Tuning a nanobody against a clostridial cell wall hydrolase

The target is a cell wall hydrolase from Clostridium estertheticum, possibly one domain of it: MNLLARLITAEAGGESYIAQVAVGAVVMNRVKSSSFPNSISAVINQKYNGSYQFTCVQNGNIKRPAPASDVKAALAAINGTNPIKNALFFNNGVKKSGSIKIGNMIFM

The starting nanobody, numbered sequentially like the target: EVQLVESGGGQVETGGSLRLSCQASGSLSSLDVVAWFRQRPGKEREFVATIIIESGDTTYGSSVKGRFTISRDNAKSTVYLQMNSLKPEDTAVYYCYASRGSRDSWGQGTQVTVSS

Backbone model:
Amino acid sequence: MNLLARLITAEAGGESYIAQVAVGAVVMNRVKSSSFPNSISAVINQKYNGSYQFTCVQNGNIKRPAPASDVKAALAAINGTNPIKNALFFNNGVKKSGSIKIGNMIFM
Amino acid sequence: EVQLVESGGGQVETGGSLRLSCQASGSLSSLDVVAWFRQRPGKEREFVATIIIESGDTTYGSSVKGRFTISRDNAKSTVYLQMNSLKPEDTAVYYCYASRGSRDSWGQGTQVTVSS
Repeated sequence: MNLLARLITAEAGGESYIAQVAVGAVVMNRVKSSSFPNSISAVINQKYNGSYQFTCVQNGNIKRPAPASDVKAALAAINGTNPIKNALFFNNGVKKSGSIKIGNMIFM
Repeated sequence: EVQLVESGGGQVETGGSLRLSCQASGSLSSLDVVAWFRQRPGKEREFVATIIIESGDTTYGSSVKGRFTISRDNAKSTVYLQMNSLKPEDTAVYYCYASRGSRDSWGQGTQVTVSS
């Protein structure tokens, strides 16, 4: 709970509520996928080829406390709220074909 | 700031149908996401359905999938929630939500009561 809320704050703190829920939903989609670890903590701390999957883990931004709104977004995601289907990745780039854009965030 | 006005709530018997409307004060094309949430008595506000305005993609909460349909009418700046096969546990205040960039907007809610 706390760790997921802090991830959401670090990755989407300035975004809309639904975008914050969507970041949480990506983590939950990974937990359910056989291609990823099966716990929230393991997904958030996962490395691939020596690099953290989430930059906020590497640079320490994940240590910042989460506001109540991001705790609510984390709870919503844990309880199954998912506005982004089966998306397993997100970034702040330009929308690509087949991706879902919410505000400044792209989910794929 | 976009303003959202819900309508179409009311009382209906189990198995019945209702259509909720959410009218936005400006063009829907200026919004990223429109969604419906609901708050059942004594419970936290929970997700019901979304529509991504640009693509038309929709998603649904597991308890309503197959029974509820979100749709829109761009000319009327309105998003709808068609609720079929209603159950007593669908009794709630239904809220329209919209996002535009980093901003959230919520409607005031419309009551849906499903009698057994």

Every structure and binding effect here is a computational prediction, not a measurement.

Q: Nanobody Y97 and D104, both in CDR3, hydrogen bond to the backbone of target I18 and Y17 respectively. Is Y97V with D104N a good or bad idea for binding?

A: A bad idea; predicted binding drops sharply, and no reliable pose emerges. Valine lacks tyrosine's reach and hydroxyl, and asparagine lacks aspartate's charge, so both bonds may suffer. The starting sequence remains the working design.

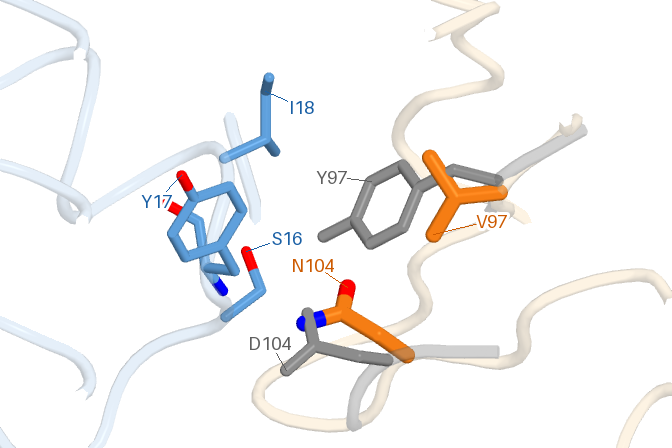
Y97V and D104N overlaid on the earlier pose near target S16, Y17 and I18, with old side chains gray, new ones orange and target residues blue. Throughout, dashed lines are the polar contacts of just the one model drawn; some don't hold up in repeat predictions, and the text doesn't count them.

Q: In CDR1, D32 hydrogen bonds to the backbone of target G103, while CDR3's G101 grazes target S16 and G103. Do D32N and G101K improve, impair or maintain binding?

A: They likely impair it greatly and are dropped. The pose is uncertain, but losing an acid and adding a base near target K101 could be unfavorable.

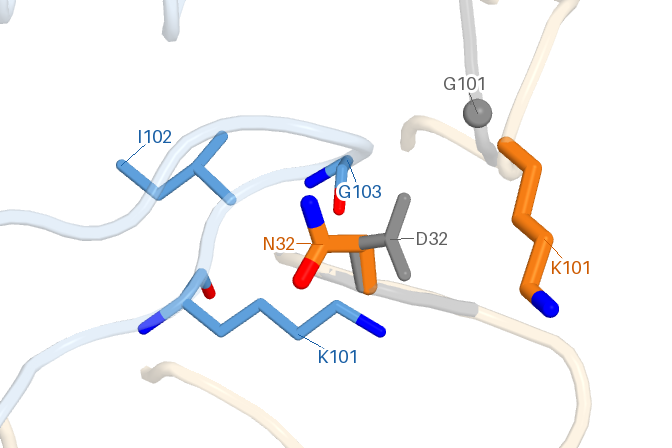
D32N and G101K overlaid near target K101, I102 and G103.

Q: Does binding survive D32N, V33G and E54P intact? Besides D32's backbone bond, these involve V33, resting on target I18 and I102, and CDR2's E54, against target K95.

A: No, it is predicted to weaken severely, so none is kept. Glycine loosens a backbone and proline restricts it, which might reshape both loops, though no dependable pose shows this.

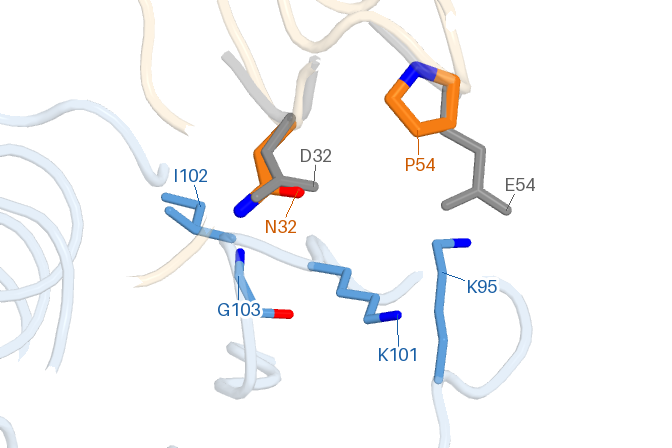
D32N and E54P overlaid near target K95, K101, I102 and G103.

Q: V34 has no steady contact, R103 skims target S16, and D104 lies against target S16 and Y17. Do V34M, R103T and D104E weaken or strengthen binding?

A: They weaken predicted binding greatly and are discarded. The placement is unreliable, but D104 is a natural suspect, having the only substantial contacts of the three.

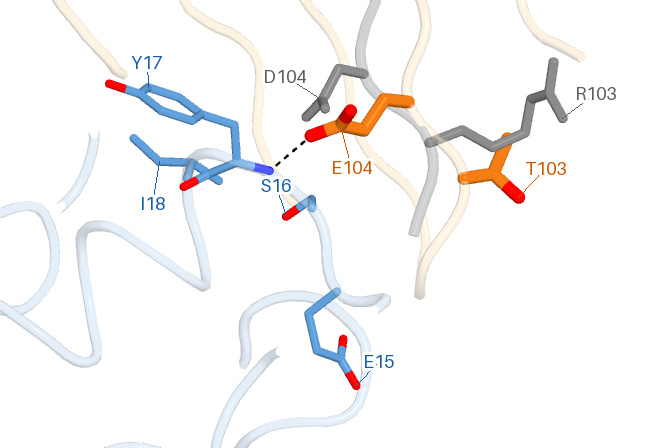
D104E and R103T beside target E15, S16, Y17 and I18.

Q: E54T, G101R and D104Q alter the contact with target K95, the glycine near target G103 and the bond to target Y17. Good idea or bad?

A: Bad; modelled binding falls steeply, with no trustworthy pose, and the working design stands. Two acids go and a base arrives, so charge may contribute.

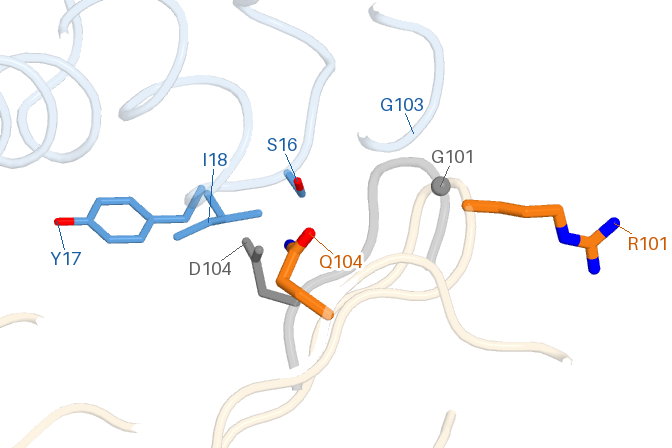
D104Q and G101R overlaid near target S16, Y17, I18 and G103.

Q: Estimate the effect of R103S with D104E, at the two CDR3 positions beside target S16.

A: They likely impair binding and are not kept. The pose is unresolved. Glutamate preserves the charge but adds a carbon, perhaps overshooting the backbone of target Y17.

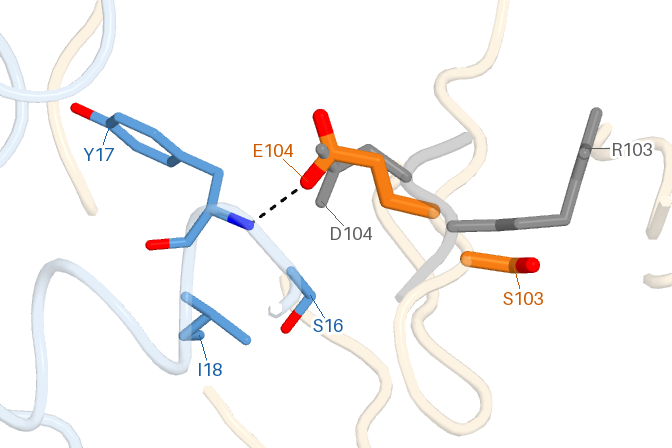
D104E and R103S beside target S16, Y17 and I18.

Q: CDR2's T58 brushes target K85, CDR3's S102 sits against target E15, and D104 bonds to target Y17. Does binding survive T58Y, S102R and D104F?

A: No, the prediction is far weaker, and all are rejected. No pose is convincing. Arginine might pair with target E15, but phenylalanine cannot replace aspartate's hydrogen bond.

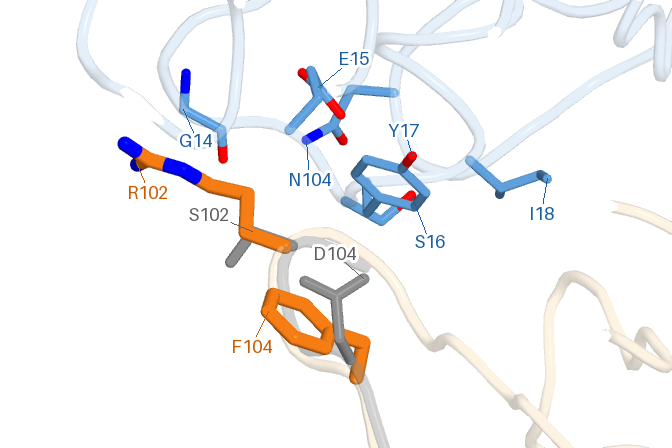
D104F and S102R overlaid near target E15, S16, Y17 and N104.

Q: Y97 both leans on and bonds to target I18, while R103 hardly reaches target S16. Do Y97F and R103V weaken or strengthen binding?

A: They weaken computed binding greatly, leave the pose uncertain and are dropped. Phenylalanine keeps the ring without the hydroxyl, suggesting that the hydrogen bond matters, although R103V could share the blame.

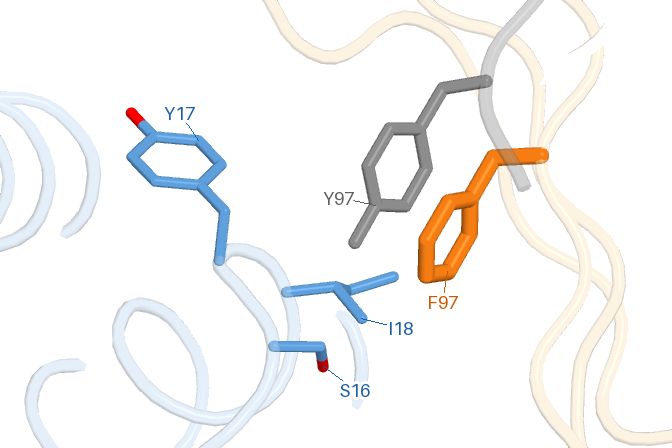
Y97F beside target S16, Y17 and I18.

Q: CDR2's T59 rests on target P83, and CDR3's S99 lightly touches target S16 and I18. Are T59I and S99K a good idea?

A: No; predicted binding plunges, and the working design stays. With no reliable pose, one guess is that lysine is too long for the space beside target S16.

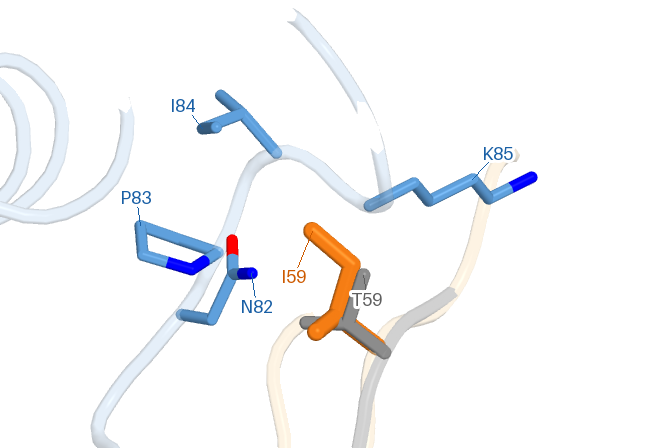
T59I overlaid near target N82, P83, I84 and K85.

Q: Do D32N and G101Y, at the aspartate bonded to target G103 and the glycine grazing it, improve, impair or maintain binding?

A: They likely impair it severely, with no settled pose, and are discarded. D32N again accompanies a loss, hinting that the acid matters, but it is never tested alone.

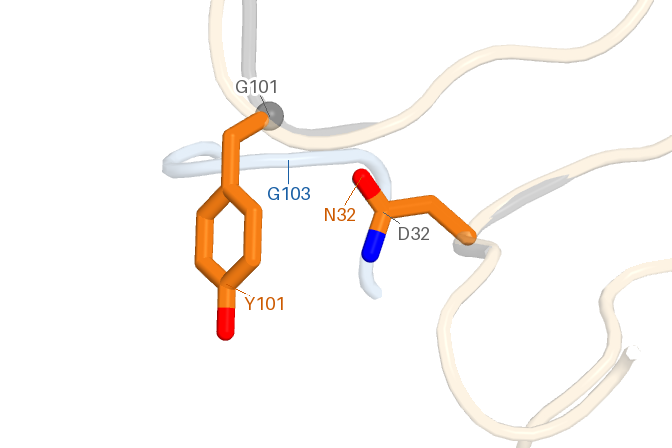
G101Y and D32N overlaid near target G103.

Q: Does binding survive G101E and D104E, which replace the glycine near target S16 and G103 and lengthen the acid bonded to target Y17?

A: No, it is expected to weaken greatly, and neither is kept. The pose is doubtful; again, glutamate may fit poorly at 104.

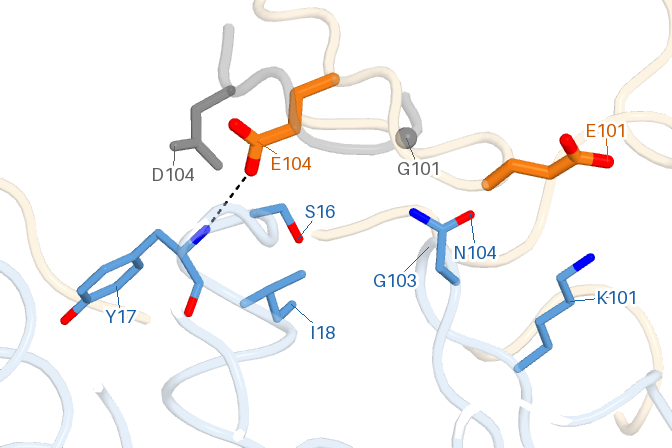
D104E and G101E near target S16, Y17, K101 and G103.

Q: In CDR2, I52 contacts target I100 and T59 contacts target P83, while G101 grazes target S16 and G103. Do I52Y, T59I and G101E weaken or strengthen binding?

A: They strengthen predicted binding, and this becomes the working design. Y52 covers target I100 and I102 and hydrogen bonds to the backbone of target P83. I59 spreads across target P83, I84 and K85, while E101 stays peripheral. V33 loses target I102 and E54 loses target K95, but broader nonpolar packing plausibly outweighs that. Since T59I and G101E also appear in earlier losses, their partners there may have been responsible.

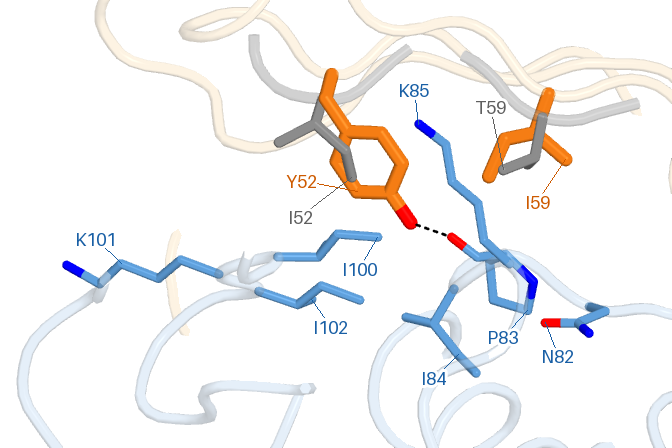
I52Y and T59I against target P83, I84, K85, I100 and I102.

Q: S99 skims target S16 and I18, and S102 lies against target E15. Are S99D and S102A a good or bad idea?

A: Neither, really. Predicted binding holds steady, so they are not adopted. D99 hydrogen bonds to target S16 and the backbone of target G103, and A102 still touches target E15. D32 gains a salt bridge to target K101 and Y97 a bond to target S16, while D104 loses its packing against target Y17. The cost of stripping water from polar groups may cancel the gains.

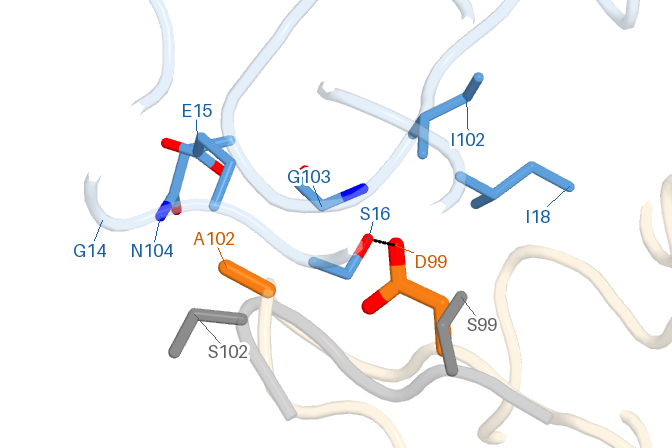
S102A and S99D near target E15, S16, I18 and G103.

Q: Estimate the effect of S99D with D104E, changing the serine near target S16 and the aspartate bonded to target Y17.

A: They likely impair binding greatly, give no credible pose and are dropped. S99D is tolerated alongside S102A, which points toward D104E.

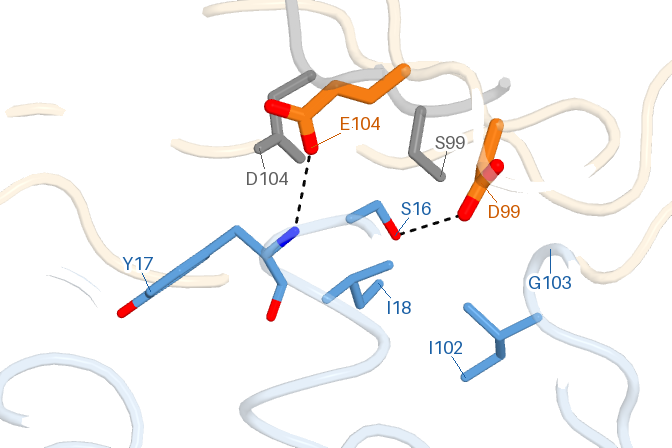
D104E and S99D near target S16, Y17, I18 and G103.

Q: V33 touches target I18, S102 target E15, and D104 target S16 and Y17. Does binding survive V33I, S102R and D104Q?

A: No, modelled binding is far weaker, and the working design stands. The pose is unclear, but losing D104 fits the earlier pattern.

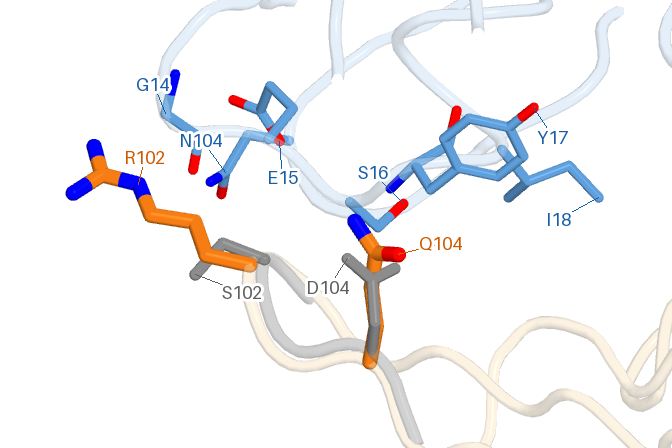
D104Q and S102R overlaid near target E15, S16, Y17 and N104.

Q: Y52 links target P83, I100 and I102, while E101 and S102 lie near target E15. Do Y52L, E101L and S102K weaken or strengthen binding?

A: They weaken predicted binding and are not kept. No firm pose results, but leucine cannot supply tyrosine's bond to target P83, a plausible part of the loss.

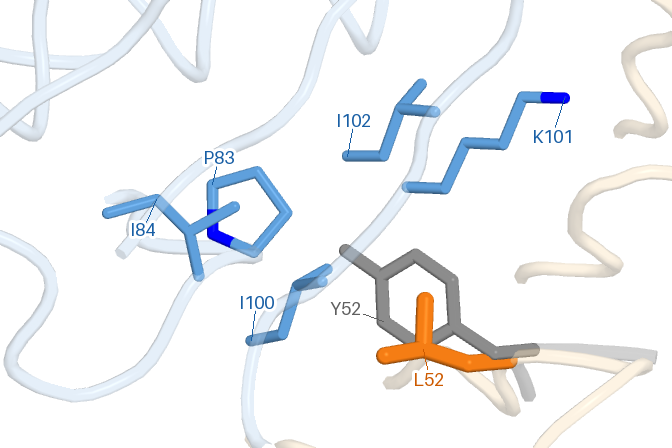
Y52L beside target P83, I84, I100 and I102.

Q: V33 rests on target I18, and S99 just reaches target S16 and I18. Are V33A and S99A a good or bad idea?

A: A good idea; predicted affinity rises, and both join the working design. A33 has no steady contact and A99 only slight ones, but nanobody T50 now meets target I18. Smaller side chains may let the surfaces settle together, though the contacts explain little.

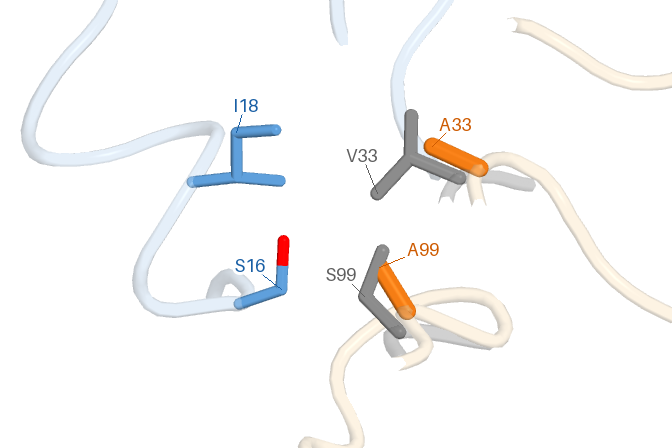
S99A and V33A near target S16 and I18.

Q: CDR2's D57 now only brushes target K85, and CDR3's R100 has no steady contact. Do D57P and R100W improve, impair or maintain binding?

A: They likely improve it, and both are kept. P57 sits against target I100, while W100 makes no lasting contact. D32 gains a salt bridge to target K101, Y97 a bond to target Y17's backbone and S102 a bond to target E15, although D104 loses its packing against target Y17. Proline may suit the nonpolar patch and stiffen CDR2, but neither mutation is isolated.

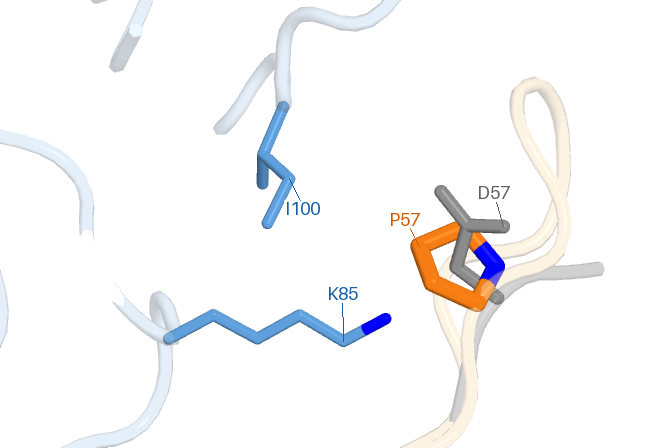
D57P near target K85 and I100.

This is the best design, predicted to bind far better than the start and with a confident interface. It carries V33A, I52Y, D57P, T59I, S99A, R100W and G101E: EVQLVESGGGQVETGGSLRLSCQASGSLSSLDAVAWFRQRPGKEREFVATIYIESGPTIYGSSVKGRFTISRDNAKSTVYLQMNSLKPEDTAVYYCYAAWESRDSWGQGTQVTVSS

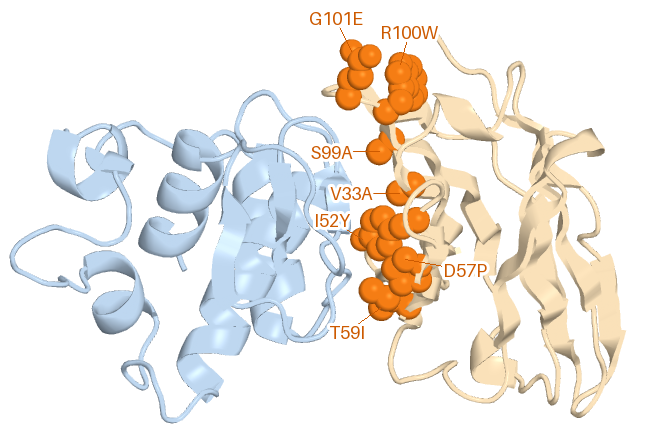
The final complex, with the target pale blue, the nanobody pale orange and the changed side chains as orange spheres.

What does this target want? At the start of its Y17 and I18 helix, the predictions favor backbone hydrogen bonds from a tyrosine at nanobody 97 and a short acid at 104, supported by F37 against target Y17 and T50 against target I18. They favor D32 beside target K101 and G103, and a small residue at 102 beside target E15.

Across target P83 to K85, I100 and I102, they favor nonpolar coverage from F47, P57 and I59, plus a tyrosine at 52 that both packs and hydrogen bonds. Alanines at 33 and 99 do well together.

The predictions argue against replacing D32, Y97 or D104, even conservatively, and against adding lysine or arginine at 99, 101 or 102. Because every design combines mutations, these remain inferences, strongest for the repeatedly tested D104.